Designing a minibinder for an enterobacterial DNA-binding transcriptional regulator

The target is a DNA-binding transcriptional regulator from Enterobacteriaceae.

Target sequence: MKSEDTLDWYPAQLPPVKIILGNAVLEVGKTGRPINTRTILEYLQVTQKKLTGRDNKIAMQTAIEVLKDNQKINGRL

Starting binder: SASIVEQLKRFVIRLIKKYGNDRKFIVVHIQQFLAEYLIEEGLEISPEEARELVRYVREALAEGGFSDDFFDDFFVEFN

Predicted complex (target, then binder):
Amino acid sequence: MKSEDTLDWYPAQLPPVKIILGNAVLEVGKTGRPINTRTILEYLQVTQKKLTGRDNKIAMQTAIEVLKDNQKINGRL
Amino acid sequence: SASIVEQLKRFVIRLIKKYGNDRKFIVVHIQQFLAEYLIEEGLEISPEEARELVRYVREALAEGGFSDDFFDDFFVEFN
Repeated sequence: MKSEDTLDWYPAQLPPVKIILGNAVLEVGKTGRPINTRTILEYLQVTQKKLTGRDNKIAMQTAIEVLKDNQKINGRL
Repeated sequence: SASIVEQLKRFVIRLIKKYGNDRKFIVVHIQQFLAEYLIEEGLEISPEEARELVRYVREALAEGGFSDDFFDDFFVEFN
């Protein structure tokens, strides 16, 4: 068994949830509002309503749930 | 200790310098950096720092040969 090459650097190799969350940080930043868990969640929930495609909707819902779960675990975020 | 803005700026500059200006590679790693920071550290960024964050990312991308159009259309569609 070969040791893993370091991470394959192409976008398709990364979990969609991290891509959604990272993009949300930058998009909220573009608005000039504070960036925190609440403003990120607000952005994701608004974006979710506009999103098309089943896979995209599932990934978005997962990102929202991950962030809410981290918030409940004493803001490990 | 360095602020998230300083940490991200250094990260993006190093990423482009070491691995080149592959758009998908750079985009995904910036998104990963920010997502991990949000999940692990709990982002608390003032409006002023948020503006700096965006400016530094634009500057780093421009230094790597990416236009503002690239930054403005940053979201990656899934398939």

Every structure and every effect on binding below comes from a model that predicts complexes and judges their interfaces; nothing was measured.

1. What happens when isoleucine 39 to leucine is made in the starting design? This binder residue sits on helix 2, where the isoleucine packs against the target's Leu21.

Prediction: computed binding goes up, and leucine 39 is carried forward in the running best. The leucine keeps Leu21 and also reaches the target's Val66 and Asn70, while the binder's backbone at this position hydrogen-bonds to Asn70. The likely reason is shape: leucine is the same size as isoleucine but branches further out, which seems to suit this nonpolar patch.

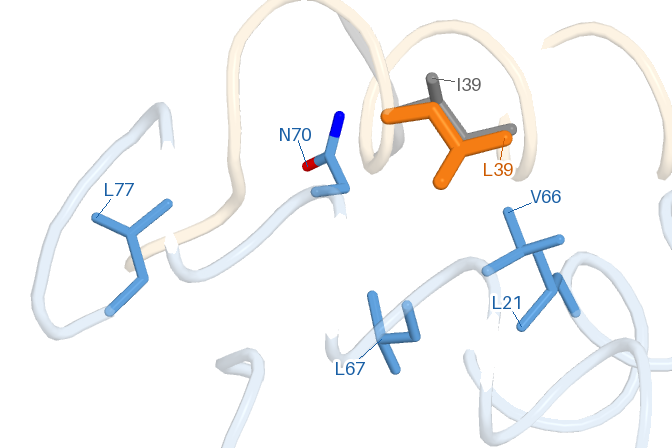
Isoleucine 39 to leucine, with the old side chain in gray, the new one in orange and the target's Leu21, Val66, Leu67, Asn70 and Leu77 in blue. Dashes in these pictures mark polar contacts in a single prediction; some don't hold up in repeat predictions, and the text doesn't count them.

2. Can the loop after helix 2 take a nonpolar residue, through glutamate 44 to isoleucine? In the running best, Glu44 of the binder hydrogen-bonds to the target's Asn36.

Prediction: the design comes out behind, and glutamate 44 stays. Isoleucine 44 only grazes the target's Ile35 and Asn36, and the binder's neighboring Leu43 loses its packing on Val25. Probably a nonpolar side chain is a poor partner for polar Asn36.

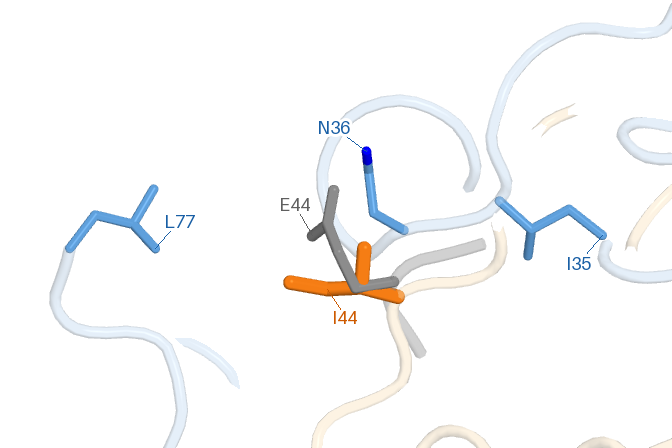
Glutamate 44 to isoleucine, beside the target's Ile35, Asn36 and Leu77.

3. How does the middle of helix 2 respond to three substitutions at once: leucine 34 to valine, glutamate 36 to serine and leucine 38 to methionine? In the running best, Leu34 packs on the target's Val25 and Leu26, Glu36 forms a salt bridge with Lys18, and Leu38 packs on Leu21, Ile40 and Leu67.

Prediction: predicted affinity decreases sharply, so none of the three is kept. Valine 34 gives up Leu26 for Gly22, serine 36 keeps only a hydrogen bond to Lys18, and methionine 38 holds its old contacts and adds Val25. Losing the charge pair and some nonpolar bulk may both contribute, but the trial cannot separate them.

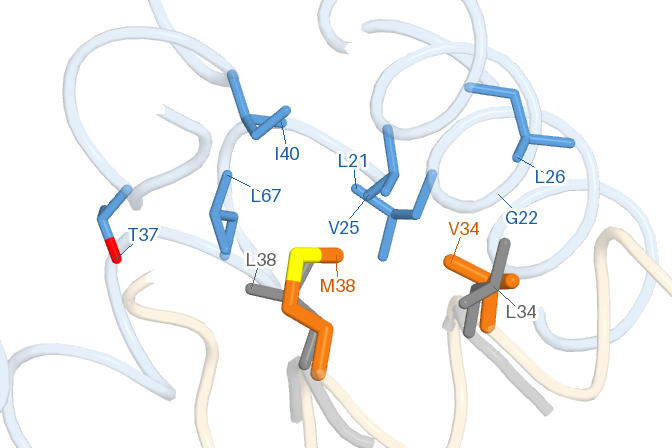
Leucine 34 to valine and leucine 38 to methionine, near the target's Leu21, Gly22, Val25, Leu26, Thr37, Ile40 and Leu67.

4. Does helix 3 accept a polar residue of similar size, by way of valine 54 to threonine? The binder's Val54 packs on the target's Gly29 and Lys30.

Prediction: computed binding goes down, and valine 54 remains. Threonine 54 still packs on Lys30 but no longer on Gly29, and the binder's Phe71 loses its own contact with Lys30. As the two side chains are close in size, the added polarity is the likelier cause.

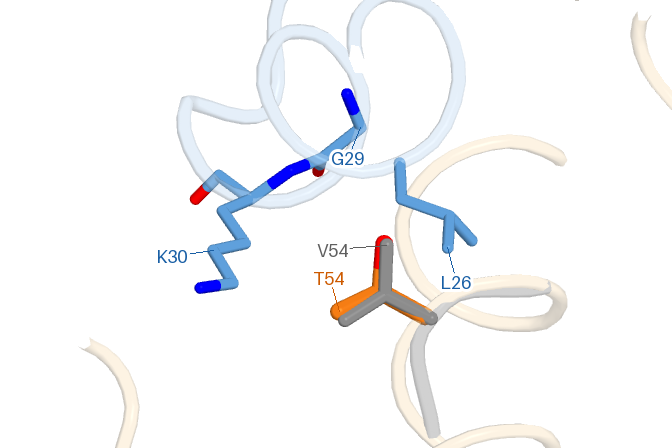
Valine 54 to threonine, near the target's Leu26, Gly29 and Lys30.

5. What if a charge is placed in the middle of helix 2, with leucine 34 to lysine? The leucine here lies against the target's Val25 and Leu26.

Prediction: this design falls far behind the running best, which keeps leucine 34. The model cannot settle on a trustworthy placement for the altered binder, so no new contacts can be read. The likely problem is a positive charge facing two nonpolar target residues.

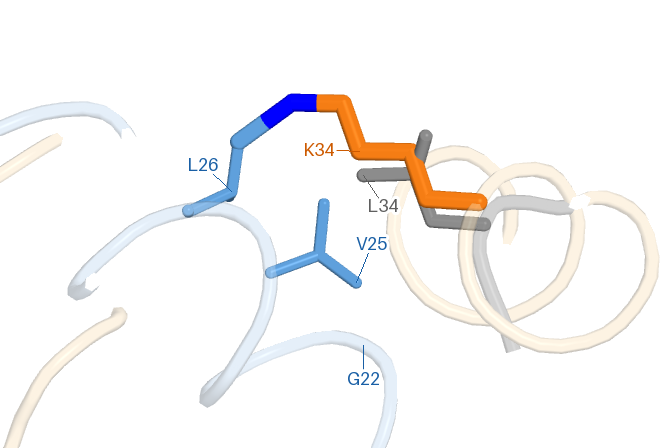
Leucine 34 to lysine, near the target's Gly22, Val25 and Leu26.

6. What do leucine 38 to valine, leucine 53 to isoleucine and phenylalanine 75 to asparagine do together, on helices 2, 3 and 4? Leu38 packs on the target's Leu21, Ile40 and Leu67; Leu53 lightly meets Val25 and Ile35; Phe75 packs on Asn23.

Prediction: predicted affinity drops by a large margin, and all three are set aside. The binder shifts on the target, and each new residue is left with only faint contacts: valine 38 with Val25, Ile40 and Asn70, isoleucine 53 with Leu26, and asparagine 75 with Glu27. Valine's smaller size may leave the patch under residue 38 poorly filled, though the blame cannot be assigned to one substitution.

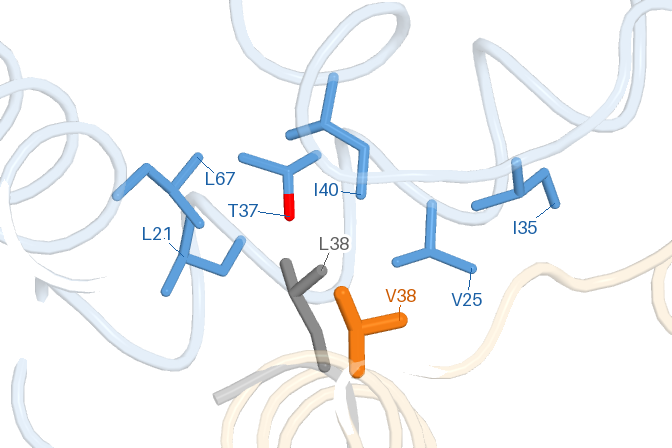
Leucine 38 to valine, near the target's Leu21, Val25, Ile35, Thr37, Ile40 and Leu67.

7. How much do the outer aromatic residues matter, if phenylalanine 25 to tyrosine, phenylalanine 71 to glutamine and phenylalanine 75 to arginine are combined? Phe25, on helix 2, lightly meets the target's Pro11. On helix 4, Phe71 packs on Leu26 and Lys30, and Phe75 packs on Asn23.

Prediction: computed binding is about level with the running best, which stays as it was. The binder shifts, tyrosine 25 and arginine 75 find no steady partner, and glutamine 71 only brushes Lys30. The contacts do not explain why so much lost packing costs so little.

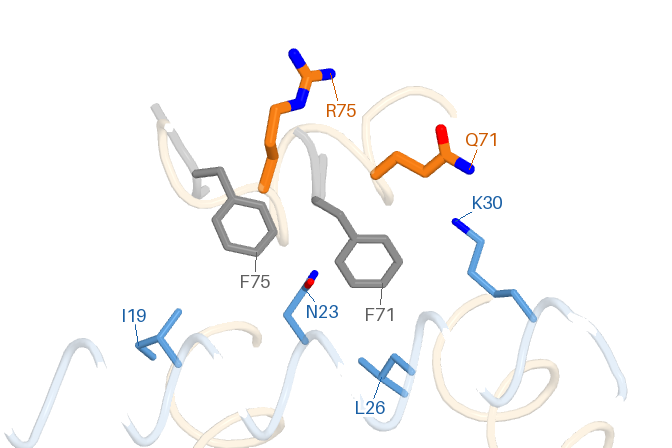
Phenylalanine 71 to glutamine and phenylalanine 75 to arginine, near the target's Ile19, Asn23, Leu26 and Lys30.

8. What follows from leucine 38 to valine together with two substitutions on helix 4, phenylalanine 74 to tyrosine and phenylalanine 78 to tyrosine? Leu38 packs on the target's Leu21, Ile40 and Leu67, Phe74 lightly meets Ile19, and Phe78 packs on Pro16 and Ile20.

Prediction: the design ranks behind, and the running best is unchanged. Valine 38 again makes only weak contacts, here with Leu21, Val25 and Leu67. Tyrosine 74 packs more firmly on Ile19, but tyrosine 78 keeps Pro16 and loses Ile20, and the binder's Gln31, Ala35 and Glu36 each lose a contact. The smaller side chain at 38 is a plausible contributor, not a proven one.

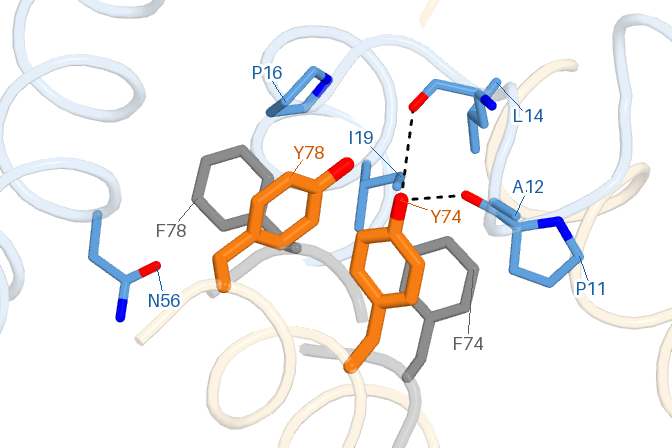
Phenylalanine 74 to tyrosine and phenylalanine 78 to tyrosine, with the old binder laid onto the new pose, near the target's Pro11, Ala12, Leu14, Pro16, Ile19 and Asn56.

9. Is the polar side chain at position 32 needed, or will glutamine 32 to alanine do? Gln32, on the binder's helix 2, packs on the target's Leu14.

Prediction: predicted affinity barely moves, and glutamine 32 is retained for now. Alanine 32 still packs on Leu14, and the binder's Phe11 gains a contact with the target's Leu7. It seems that glutamine's extra length and polarity add little here.

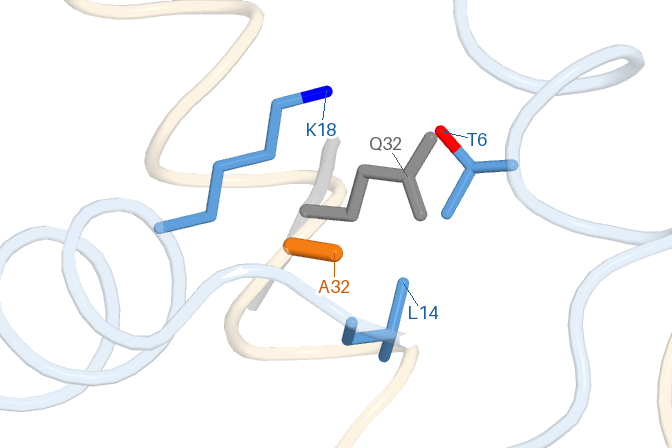
Glutamine 32 to alanine, near the target's Thr6, Leu14 and Lys18.

10. Does the end of the chain offer anything, through asparagine 79 to lysine? This last binder residue only touches the edge of the target's Asn56.

Prediction: computed binding holds steady, and asparagine 79 stays. Lysine 79 has a similarly slight contact, now with the target's Lys50. Two positive charges are unlikely to attract each other, and the position has little contact to lose or improve.

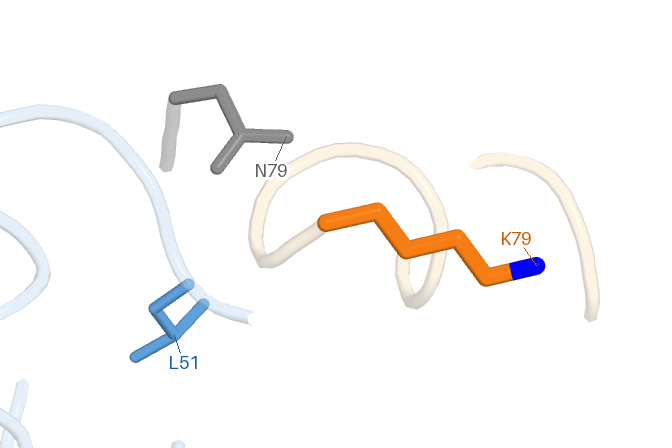
Asparagine 79 to lysine, with the old binder laid onto the new pose, near the target's Leu51.

11. Can the loop after helix 2 hold a bulky residue, with glycine 42 to leucine? The binder's Gly42 lies lightly against the target's Leu77.

Prediction: the design comes out behind, so glycine 42 is kept. Leucine 42 makes only faint contacts with Thr37 and Asn70. Elsewhere the binder's Glu44 packs on Asn36, but Phe75 loses Asn23 and Phe78 loses Ile20. Bulk where glycine has no side chain probably fits badly.

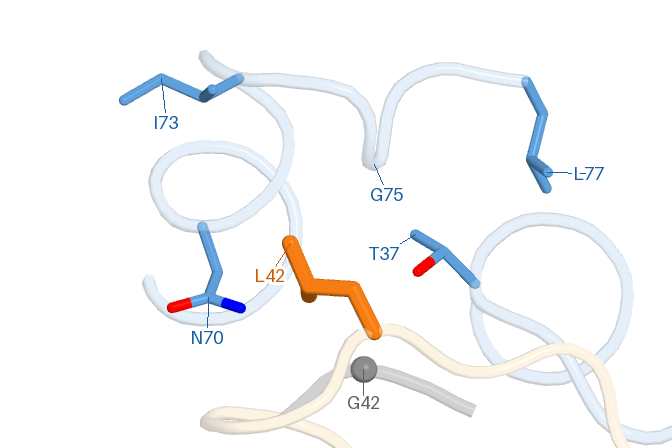
Glycine 42 to leucine, near the target's Thr37, Asn70, Ile73, Gly75 and Leu77.

12. Must the next loop residue be nonpolar, or does leucine 43 to lysine work? Leu43 of the binder packs on the target's Val25.

Prediction: there is no real change in predicted affinity, and leucine 43 stays in the running best. Lysine 43 just grazes Ile35 and Asn36, while the binder's Glu44 gains packing on Pro34 and Asn36. Leu38, Phe71 and Phe78 each lose a contact. Those gains may offset the losses, but the contacts do not settle it.

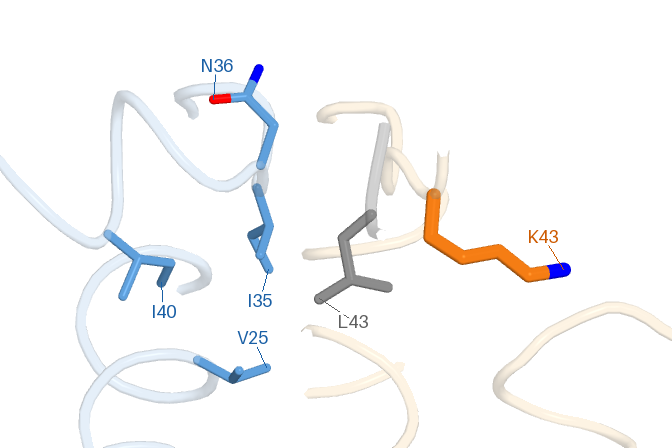
Leucine 43 to lysine, near the target's Val25, Ile35, Asn36 and Ile40.

13. What is the joint effect of phenylalanine 25 to valine, glutamate 44 to aspartate and valine 57 to alanine? Phe25 lightly meets the target's Pro11, Glu44 hydrogen-bonds to Asn36, and Val57, on helix 3, packs on Leu26.

Prediction: the design ties with the running best, and nothing is carried forward. Valine 25 has no steady partner, aspartate 44 lies lightly against Ile35 and Asn36, and alanine 57 only skims Leu26. Aspartate keeps the negative charge, which may make it a milder change than isoleucine at 44.

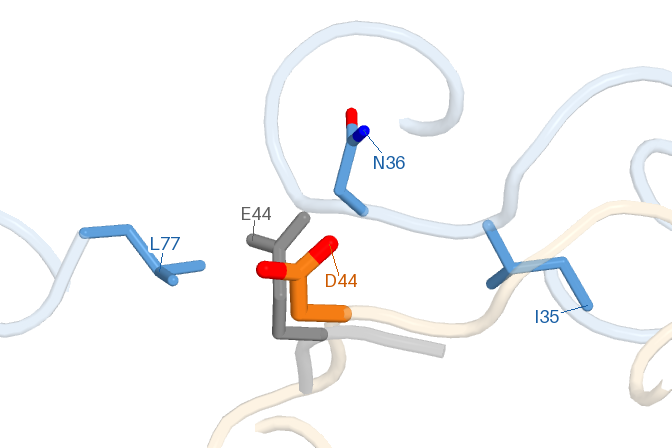
Glutamate 44 to aspartate, near the target's Ile35, Asn36 and Leu77.

14. What if aspartate 44 returns in other company, with isoleucine 13 to alanine and glutamine 32 to isoleucine? Ile13, on helix 1, has no steady contact with the target; Gln32 packs on Leu14; Glu44 hydrogen-bonds to Asn36.

Prediction: the design comes out ahead, and alanine 13, isoleucine 32 and aspartate 44 all join leucine 39 in the running best. Isoleucine 32 packs on the target's Lys18, and the binder's Val28 gains Ile19. Alanine 13 still touches nothing steadily, and aspartate 44 has only light contacts. A larger nonpolar residue at 32 may help where small alanine made no difference, but the three effects are not separated.

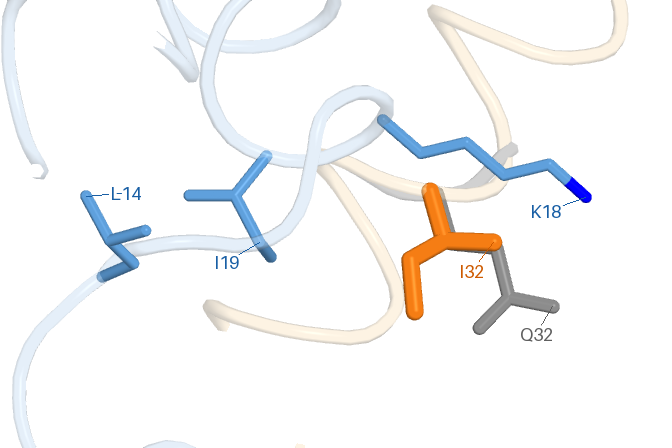
Glutamine 32 to isoleucine, near the target's Leu14, Lys18 and Ile19.

15. How does the design respond to added polarity from isoleucine 45 to glutamate, leucine 53 to serine and arginine 58 to glutamate? Ile45 pairs with the target's Ile35, backbone to backbone. On helix 3, Leu53 packs on Leu26, and Arg58 sits near the like-charged Lys30.

Prediction: computed binding goes down, and the running best keeps its original residues. The binder shifts; glutamate 45 preserves the backbone pairing, serine 53 has no steady contact, and glutamate 58 only brushes Lys30 despite its opposite charge. The binder's Val54 gains Leu26, while Leu38 loses Ile40. Losing nonpolar packing at 53 may be part of the cause.

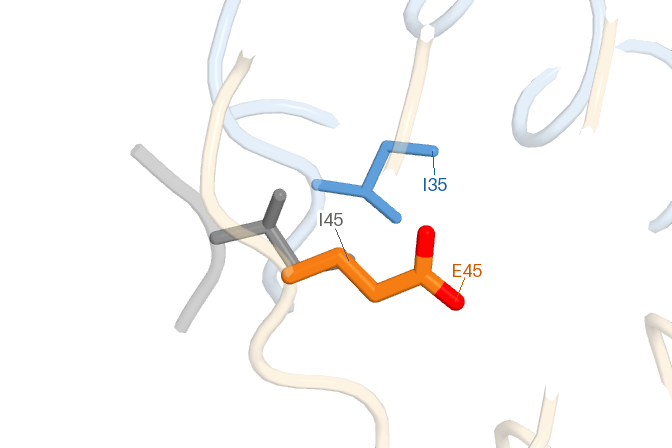
Isoleucine 45 to glutamate, near the target's Ile35.

16. Does helix 4 need an aromatic ring at position 75, or is phenylalanine 75 to valine enough? The binder's Phe75 has a light contact with the target's Asn23.

Prediction: predicted affinity stays about where it was, and phenylalanine 75 is kept. Valine 75 lightly meets Asn56 instead, while the binder's Val28 loses Ile19 and Phe71 loses Leu26. The ring at 75 probably contributes little, given how slight its contact was.

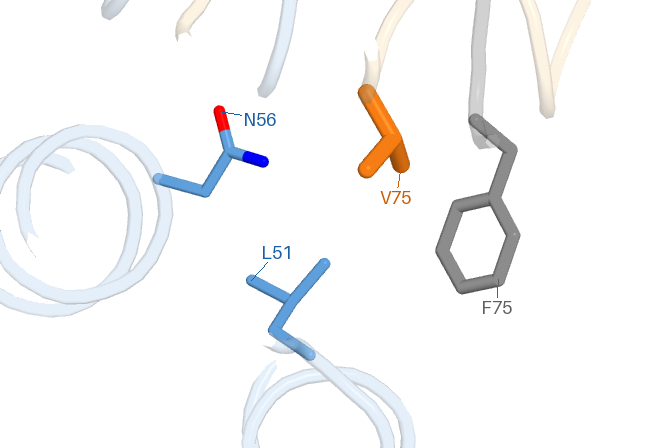
Phenylalanine 75 to valine, with the old binder laid onto the new pose, near the target's Leu51 and Asn56.

The overall best is the design from trial 14, with alanine 13, isoleucine 32, leucine 39 and aspartate 44. It is predicted to bind far better than the starting design.

Final binder: SASIVEQLKRFVARLIKKYGNDRKFIVVHIQIFLAEYLLEEGLDISPEEARELVRYVREALAEGGFSDDFFDDFFVEFN

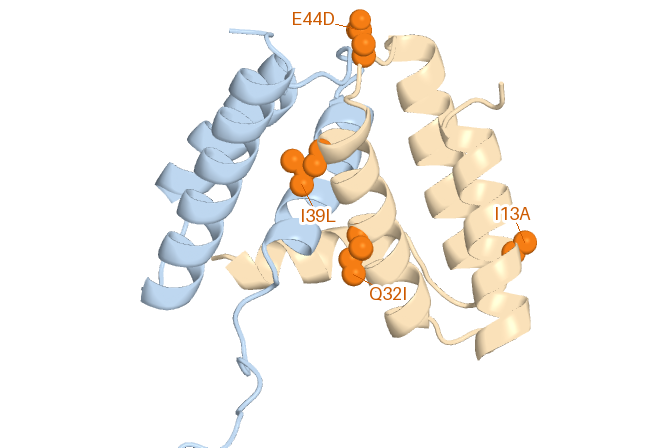
The whole final complex, with the target in pale blue, the binder in pale orange and the side chains that differ from the start as orange spheres.

What does this target want from a binder? The predictions favor a helix 2 that lays nonpolar side chains along the target's Leu21, Val25, Leu26, Ile40, Val66 and Leu67. Leucine at 39 has the clearest support, since it was tested alone. Leucine at 34 also looks important: lysine alone is heavily penalized, and valine appears in a design that fares as badly. Leucine at 38 is probably worth keeping, though its valine and methionine versions were only tried alongside other substitutions. Glutamate 36 pairs with the target's Lys18, and its one replacement, serine, came in a losing group.

Around this core, the predictions favor valine over threonine at 54, glycine over leucine at 42, and an acidic residue over isoleucine at 44, facing Asn36. Isoleucine at 32 is promising but unproven by itself. Positions 43, 75 and 79 tolerate the single changes tried, so they offer room for other needs. What to avoid is charge against the nonpolar patch, bulk at glycine 42, and several changes at once among the core leucines.